Client: What is the target, and where does the binder sit on it?

Consultant: It is a DUF1934 domain-containing protein from Dolosicoccus paucivorans. The site spans several strands, rich in aromatic and leucine side chains, and their neighbouring loops.

Client: The target sequence is: MKKDHLKIKTKQTIHYFNPTGYELHEEKVDATLIQLKTYTLLRYTNSKEQQISLKWYPNQNEIELKQPNGSFIFRPREITQTTYATPAGVWLLDVETQVVKWQNDDKRVHLTVNYTLSLHGEKLGKYEFTLQYEQ

My starting minibinder, 85 residues long, is: MTAAEKLKALLERLMEEDPKGAHKRIMAGLKATKDPDKRLEAGLTNLLEKGMDPEDAKALAKEVMNDEEERQVFISVLRKFIGLN

Predicted starting complex, target first:
């Protein structure tokens, strides 16, 4: 087990059906990196004070993103379901993942996840999440 | 105010006044409707019935789902209401 402390940069891009309405959220935060044989784990606190746990499973090309109010599983070209808890109530979201790409060279890791969130078959938005760090 | 701006204000008011009730109404419409193309319209109809007669709510929900700008307003407000931004 190798444990490192480093800075990560995350970016979330949300595209609506109206191009002028897209949203972009970027942060740079401290993270703990833990590298195990079957997965890489990143743990960090986002700007909303939420504890985030992200696992990369290289053999499955799969990401598990845990947040306090729900866990997302990104499997390429698959639809997964997330129970998403809010003060108003619990929502069942469909997560359709188009791309999971983990690029690792000697100096940099760059993760890209492209996905669509839907509520009972109705698309809420198209998302691009990226995460990067230097080693 | 434009029609889209009036819609945004109405939806935000209904959701802010009673978040749990708004969730319940939206989910009831989504669950009761088997046609995937009509589920969000049904959820919106149920939400609007909180503030207007059922016939008017149904007519407005149909208008919203058939107008690109109004539909994007509803989806945007809904996404923010869920907290997915």
């Amino acid at each position: 087990m190798k444990k490192d402390h480093l800075k990560i940069k995350t970016k979330q891009t949300i595209h609506y059906f109206n191009p002028t309405g897209y949203e972009l959220h970027e942060e740079k935060v401290d993270a703990t990196l833990i590298q195990l044989k079957t997965y890489t784990l990143l743990r960090y606190t986002n700007s909303k004070e939420q504890q985030i746990s992200l696992k990369w499973y290289p053999n499955q090309n799969e990401i598990e993103l845990k947040q306090p109010n729900g866990s997302f599983i990104f499997r390429p070209r698959e639809i997964t379901q997330t129970t998403y808890a809010t003060p108003a109530g619990v929502w069942l979201l469909d997560v359709e993942t188009q791309v999971v790409k983990w690029q690792n060279d000697d100096k940099r890791v760059h993760l890209t996840v492209n996905y669509t969130l839907s509520l009972h078959g109705e698309k809420l938005g198209k998302y691009e999440f990226t995460l990067q760090y230097e080693q | 105010m434009t029609a889209a701006e009036k819609l945004k204000a109405l939806l935000e008011r209904l959701m802010e006044e009673d978040p749990k009730g708004a969730h319940k109404r939206i989910m009831a419409g989504l669950k009761a409707t088997k046609d995937p193309d009509k589920r969000l319209e049904a959820g919106l109809t149920n939400l609007l019935e909180k503030g207007m007669d059922p016939e008017d709510a149904k007519a407005l929900a149909k208008e919203v789902m058939n107008d690109e700008e109004e539909r994007q307003v509803f989806i945007s407000v809904l996404r923010k209401f869920i907290g997915l931004n």

Consultant: All structures and binding effects here come from computation, not measurement. Changes are always to binder residues, and the partners they touch belong to the target. The parent sequence is the best design so far.

Client: What are Leu30 to Phe, Pro36 to Val and Gly83 to Asp predicted to do to binding? Leu30 touches target Leu119 and His120, Pro36 has no steady partner, and the Gly83 backbone hydrogen-bonds to target Tyr84.

Consultant: Nothing notable; predicted binding holds steady, and the parent stays. Phe30 keeps the same partners, Val36 reaches Gly121, and Asp83 retains the bond, which needs no particular side chain. Elsewhere, the binder gains contact with target Pro19 and loses it with Leu117.

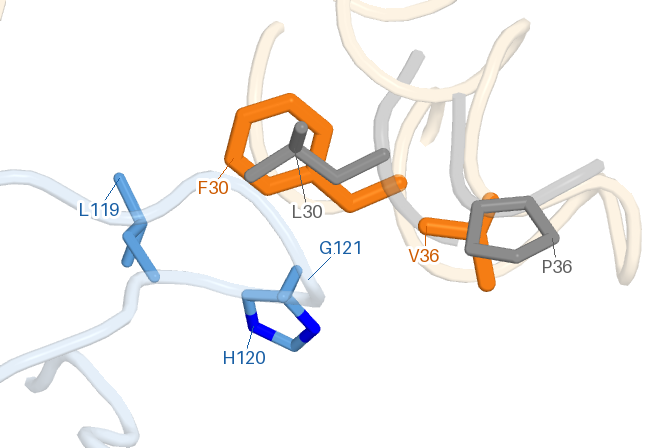
Leu30 to Phe and Pro36 to Val near target Leu119, His120 and Gly121, with old side chains gray, new ones orange and target residues blue. The close-ups each come from a single predicted structure, whose polar contacts are dashed; the discussion ignores those that don't recur across predictions.

Client: Hypothetically, would Pro19 to Ala, Leu40 to Val and Ile82 to Val make binding worse or better? The originals touch target Ala88, Glu122, and the Tyr84 and Trp91 rings, respectively.

Consultant: Worse, by prediction, with no reliable placement on the target. Trimming these side chains may loosen the packing, though none can be blamed alone.

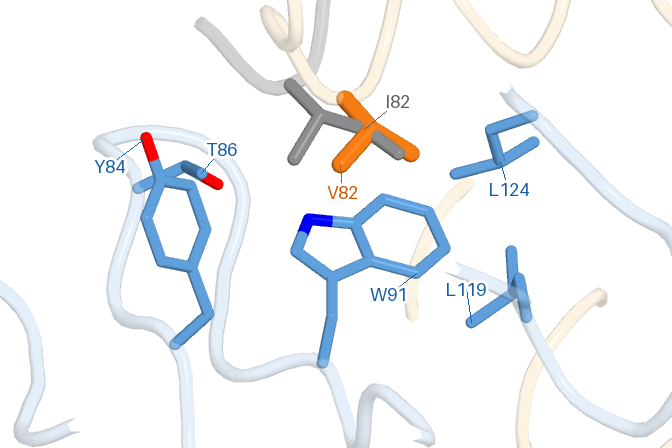
Ile82 to Val near target Tyr84, Trp91, Leu119 and Leu124.

Client: What is the expected affinity change for His23 to Gln? In helix 2, His23 lies along target Ala88 through Trp91 and hydrogen-bonds to the Val90 backbone.

Consultant: A large decrease, and no clear bound arrangement emerges. The flat ring may combine packing and hydrogen bonding in a way that flexible glutamine matches poorly.

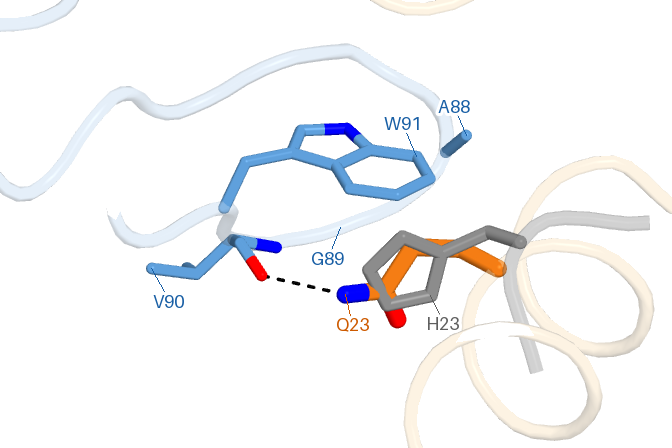
His23 to Gln beside target Ala88, Gly89, Val90 and Trp91.

Client: Assess whether Leu40 to Ile with Met65 to Tyr damages binding. Leu40, in helix 3, touches target Glu122; Met65, in helix 4, has no lasting contact.

Consultant: It doesn't; predicted binding improves, and this becomes the parent sequence. Ile40 adds Leu119 while keeping Glu122, which Tyr65 just grazes. The extra hydrophobic packing may help, but either change could be responsible.

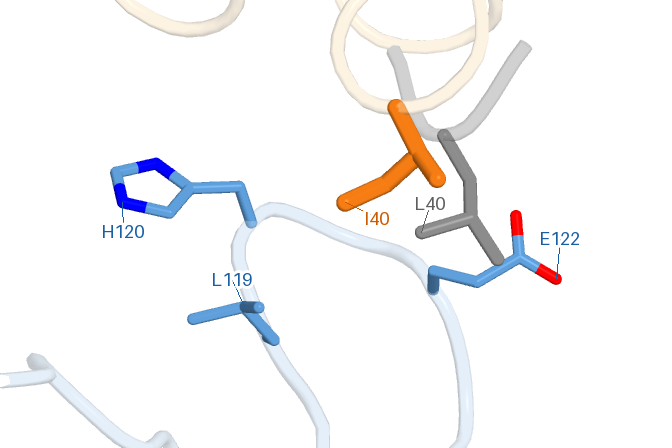
Leu40 to Ile near target Leu119, His120 and Glu122.

Client: Would Leu10 to Met, Leu30 to Asp and Ile82 to Met disrupt binding? Leu10, in helix 1, has no steady partner, Leu30 touches target His120, and Ile82, in helix 5, meets Tyr84 and Trp91.

Consultant: No, they enhance modelled binding, and all three carry forward. Met82 keeps Trp91 and trades Tyr84 for Leu119 and Leu124, Asp30 stays against His120, and Met10 remains uninvolved. Binder Met27 picks up Leu119 and His120, and binder Arg39 gains a hydrogen bond to the His120 backbone. Methionine's reach may suit this hydrophobic patch, though its contribution isn't isolated.

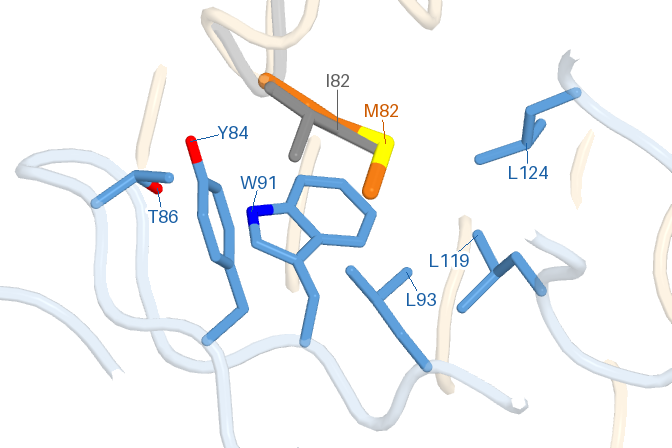
Ile82 to Met among target Tyr84, Trp91, Leu119 and Leu124.

Client: What does Glu68 to Asp do to binding? This helix 5 residue has no consistent target contact.

Consultant: It weakens predicted binding. The shorter aspartate has no consistent partner either, so the contacts don't explain the loss.

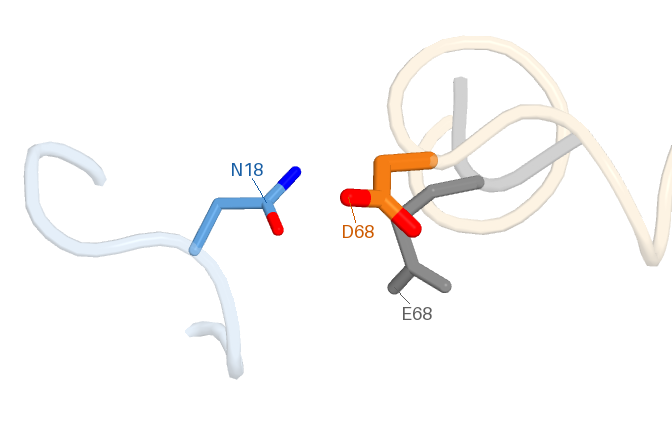
Glu68 to Asp near target Asn18.

Client: Would Arg39 to His, in helix 3, make this binder worse or better? The arginine rests against target His120 and bonds to its backbone.

Consultant: Far worse in the prediction, which leaves the binder's position uncertain. Histidine is probably too short to supply the same hydrogen bond.

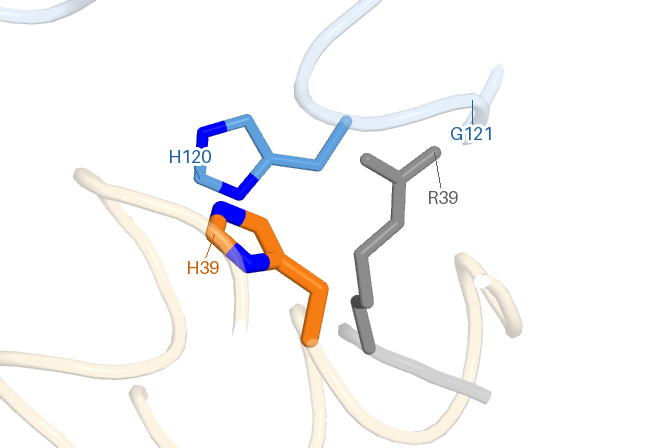
Arg39 to His, overlaid on the parent's pose, near target His120 and Gly121.

Client: What affinity change is expected for Pro36 to Ala? This loop proline only brushes target His120.

Consultant: A large decrease, without a dependable bound structure. So slight a contact doesn't explain it. Proline may shape the loop, although valine here is tolerated alongside other changes in the starting sequence.

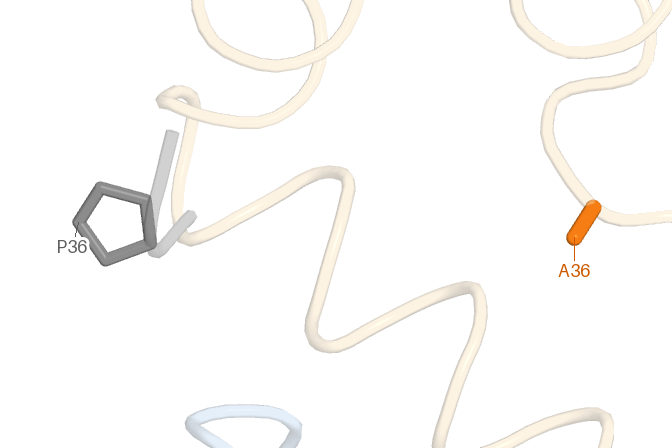
Pro36 to Ala, overlaid on the parent's pose, with no target residue close enough to draw.

Client: Assess whether Glu70 to Leu damages binding. Glu70 is in helix 5, without a steady target partner.

Consultant: It doesn't; computed binding improves, and Leu70 joins the parent sequence. It has no steady partner either, so contacts offer no explanation. An effect on the binder's own helix is possible.

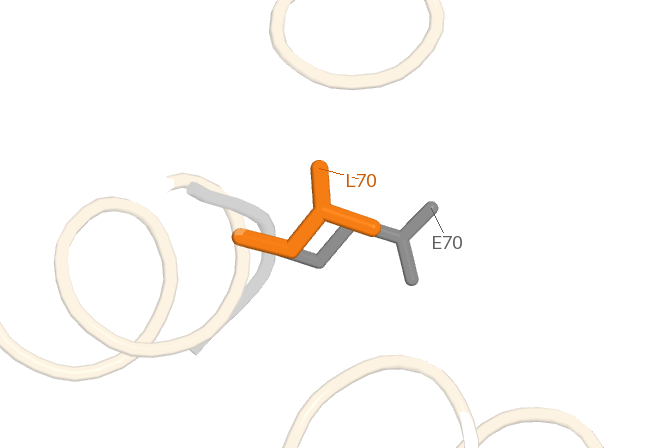
Glu70 to Leu, with no target residue near enough to show.

Client: Would Met27 to Asn with Met82 to Val disrupt binding? Both methionines touch target Trp91 and Leu119; Met27 also meets His120, and Met82 meets Leu124.

Consultant: Yes, predicted binding weakens. Asn27 hydrogen-bonds to His120 but loses Leu119, while Val82 exchanges both leucines for Tyr84. In the binder, Arg39 loses its bond, Ile40 loses Leu119, and Leu78 shifts from Trp91 to Leu119. A new polar bond apparently cannot repay these losses.

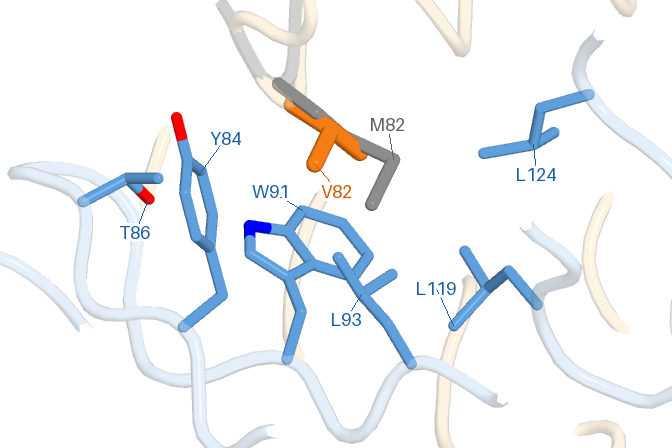
Met82 to Val near target Tyr84, Trp91, Leu119 and Leu124.

Client: What do Ile75 to Val, Arg79 to Lys and Leu84 to Val do to binding? Ile75 touches target Glu122 and Leu124. Arg79 meets Tyr16 and bonds to the Leu124 backbone, and Leu84 contacts target Tyr84, Leu93 and Leu117.

Consultant: They greatly weaken predicted binding, leaving no trustworthy pose. Each keeps its chemical class but is shorter, suggesting that reach matters somewhere among them.

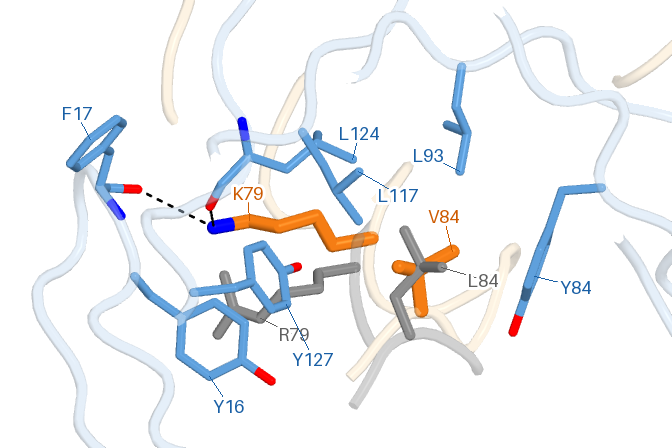
Leu84 to Val and Arg79 to Lys near target Tyr16, Tyr84, Leu93 and Leu124.

Client: Hypothetically, is Leu84 to Tyr alone worse or better? This binder loop residue nestles against target Tyr84, Leu93 and Leu117.

Consultant: Far worse, as modelled, and the complex is poorly defined. A long, rigid ring with a polar tip may not fit where leucine does.

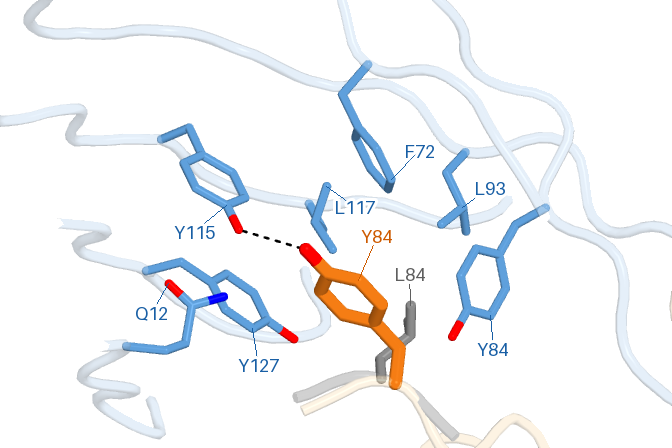
Binder Leu84 to Tyr among target Tyr84, Leu93, Leu117 and Tyr127.

Client: What is the expected affinity change for Met82 to Gly? The methionine lies against target Trp91, Leu119 and Leu124.

Consultant: A large decrease, with no convincing placement. Glycine removes the hydrophobic side chain and may also loosen the end of the helix.

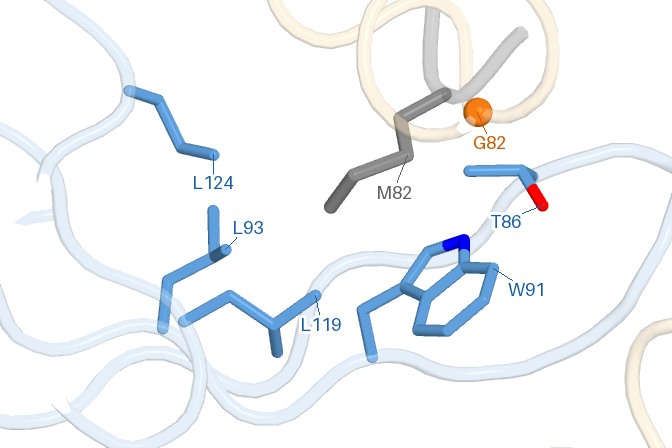
Met82 to Gly near target Trp91, Leu119 and Leu124.

Client: Assess whether Arg39 to Ile, Ile40 to Thr and Met82 to Ile damage binding. Arg39 bonds to target His120, Ile40 touches Leu119, His120 and Glu122, and Met82 meets Trp91, Leu119 and Leu124.

Consultant: They do; predicted binding suffers badly, and the new contacts are uncertain. Isoleucine's side chain cannot replace arginine's hydrogen bond, and threonine offers less hydrophobic surface. Ile82 is tolerated in the starting design, but the effects can't be separated.

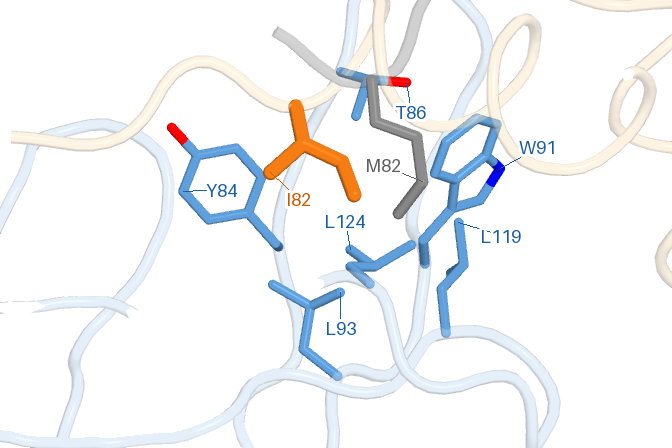
Met82 to Ile beside target Tyr84, Trp91, Leu119 and Leu124.

Client: Would Phe81 to Gln disrupt binding? This helix 5 ring leans on target Ala88 and Trp91.

Consultant: Yes, modelled binding is severely disrupted. Gln81 holds no lasting target contact, probably because a polar amide is a poor substitute for a ring against these nonpolar partners.

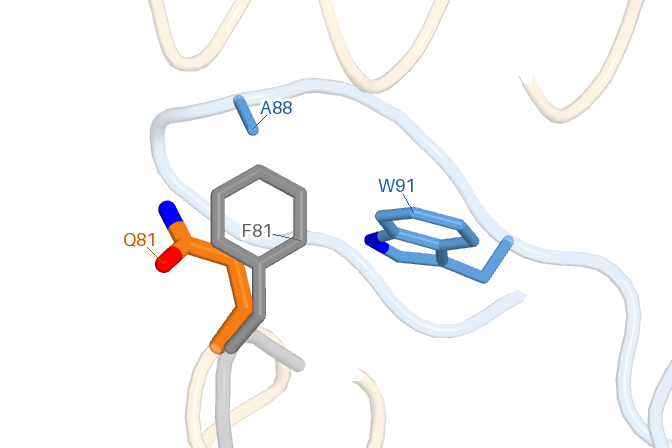
Phe81 to Gln near target Ala88 and Trp91.

Client: What do Arg39 to Asn, Gln72 to Ser and Arg79 to Ile do to binding? The arginines bond to the backbone at target His120 and Leu124, respectively. Arg79 also touches Tyr16, and Gln72 meets Phe17 and Asn18.

Consultant: They sharply weaken predicted binding, and no reliable arrangement appears. The shorter replacements probably forfeit the backbone bonds, though no single change can be blamed.

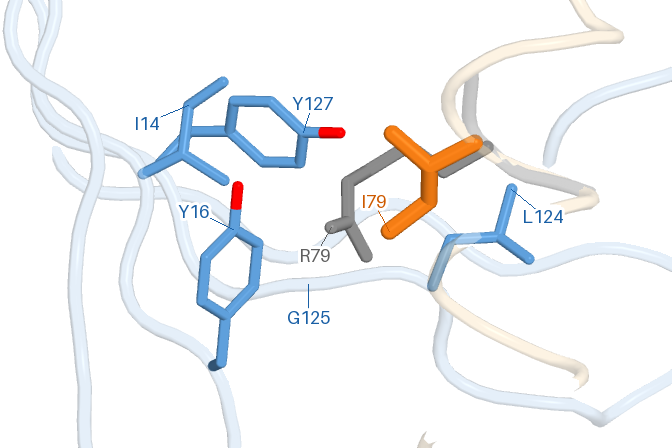
Arg79 to Ile, overlaid on the parent's pose, near target Tyr16, Leu124 and Tyr127.

Client: Would Leu78 to Tyr make binding worse or better? Leu78, in helix 5, sits against target Trp91.

Consultant: Much worse, by prediction, with the binder's position unresolved. Tyrosine may crowd the side chains gathered around Trp91.

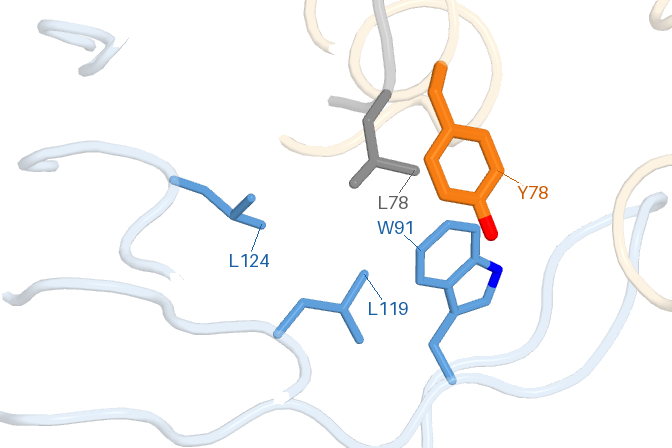
Leu78 to Tyr near target Trp91, Leu119 and Leu124.

Client: What affinity change is expected for His23 to Gln in the current parent sequence? His23 still spans target Ala88 through Trp91 and bonds to the Val90 backbone.

Consultant: A large decrease. Gln23 keeps that bond but loses its packing against Val90, and binder Arg39 loses its bond to His120. This suggests the ring's shape matters beyond its hydrogen bond.

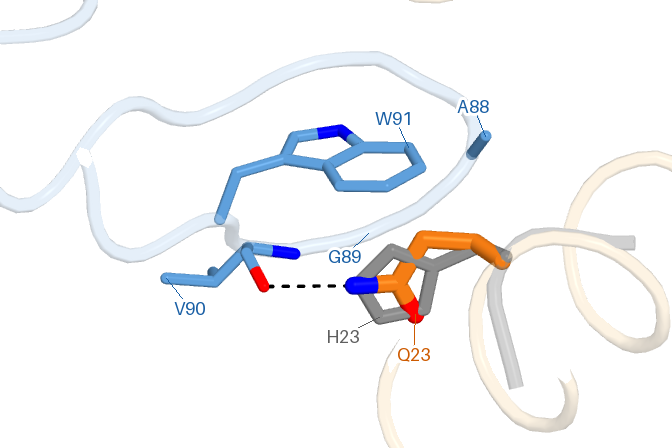
His23 to Gln alongside target Ala88, Gly89, Val90 and Trp91.

Client: Assess whether Asp30 to Glu, Leu84 to Ile and Asn85 to His damage binding. Asp30 touches target His120, Leu84 meets target Tyr84, Leu93 and Leu117, and the terminal Asn85 skims Ile14, Lys48 and Tyr127.

Consultant: They do; computed binding suffers. Glu30 hydrogen-bonds to His120 and His85 to Lys48, but Ile84 loses Leu117 and binder Met27 loses Leu119. The lost packing may outweigh polar bonds that must compete with water.

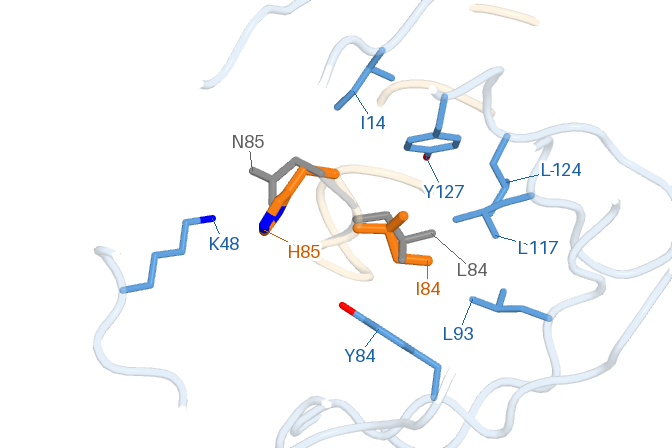
Leu84 to Ile and Asn85 to His near target Lys48, Tyr84, Leu93 and Leu117.

Client: Which design is best overall?

Consultant: The one carrying Leu10 to Met, Leu30 to Asp, Leu40 to Ile, Met65 to Tyr, Glu70 to Leu and Ile82 to Met. It is predicted to bind far better than the start, with a confidently modelled interface.

Its sequence is: MTAAEKLKAMLERLMEEDPKGAHKRIMAGDKATKDPDKRIEAGLTNLLEKGMDPEDAKALAKEVYNDEELRQVFISVLRKFMGLN

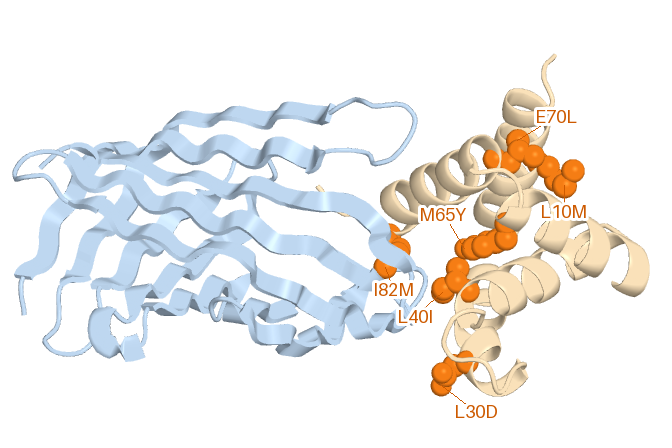
The whole final complex, with the target pale blue, the binder pale orange and side chains that differ from the start as orange spheres.

Client: What does this target want from a binder?

Consultant: The predictions favor fitted hydrophobic packing around target Trp91, Leu119 and Leu124. The binder supplies flexible methionines at 27 and 82, aliphatic side chains at 26, 40, 75 and 78, and an aromatic ring at 81. Leucine at 84 suits the patch around target Leu93 and Leu117.

They also favor hydrogen bonds to the target backbone, from the ring of binder His23 and the long side chains of Arg39 and Arg79. In the final model, target Glu122 takes a hydrogen bond from binder Tyr65 and a salt bridge from Arg71, though neither is examined alone. Binder Pro36, Glu68 and Leu70 are preferred for unclear reasons, although Glu68 touches target Asn18 in that model.

They disfavor tyrosine at binder positions 78 or 84, glutamine at 23 or 81, glycine at 82, shortening Arg39, and giving up hydrophobic packing for extra polar bonds.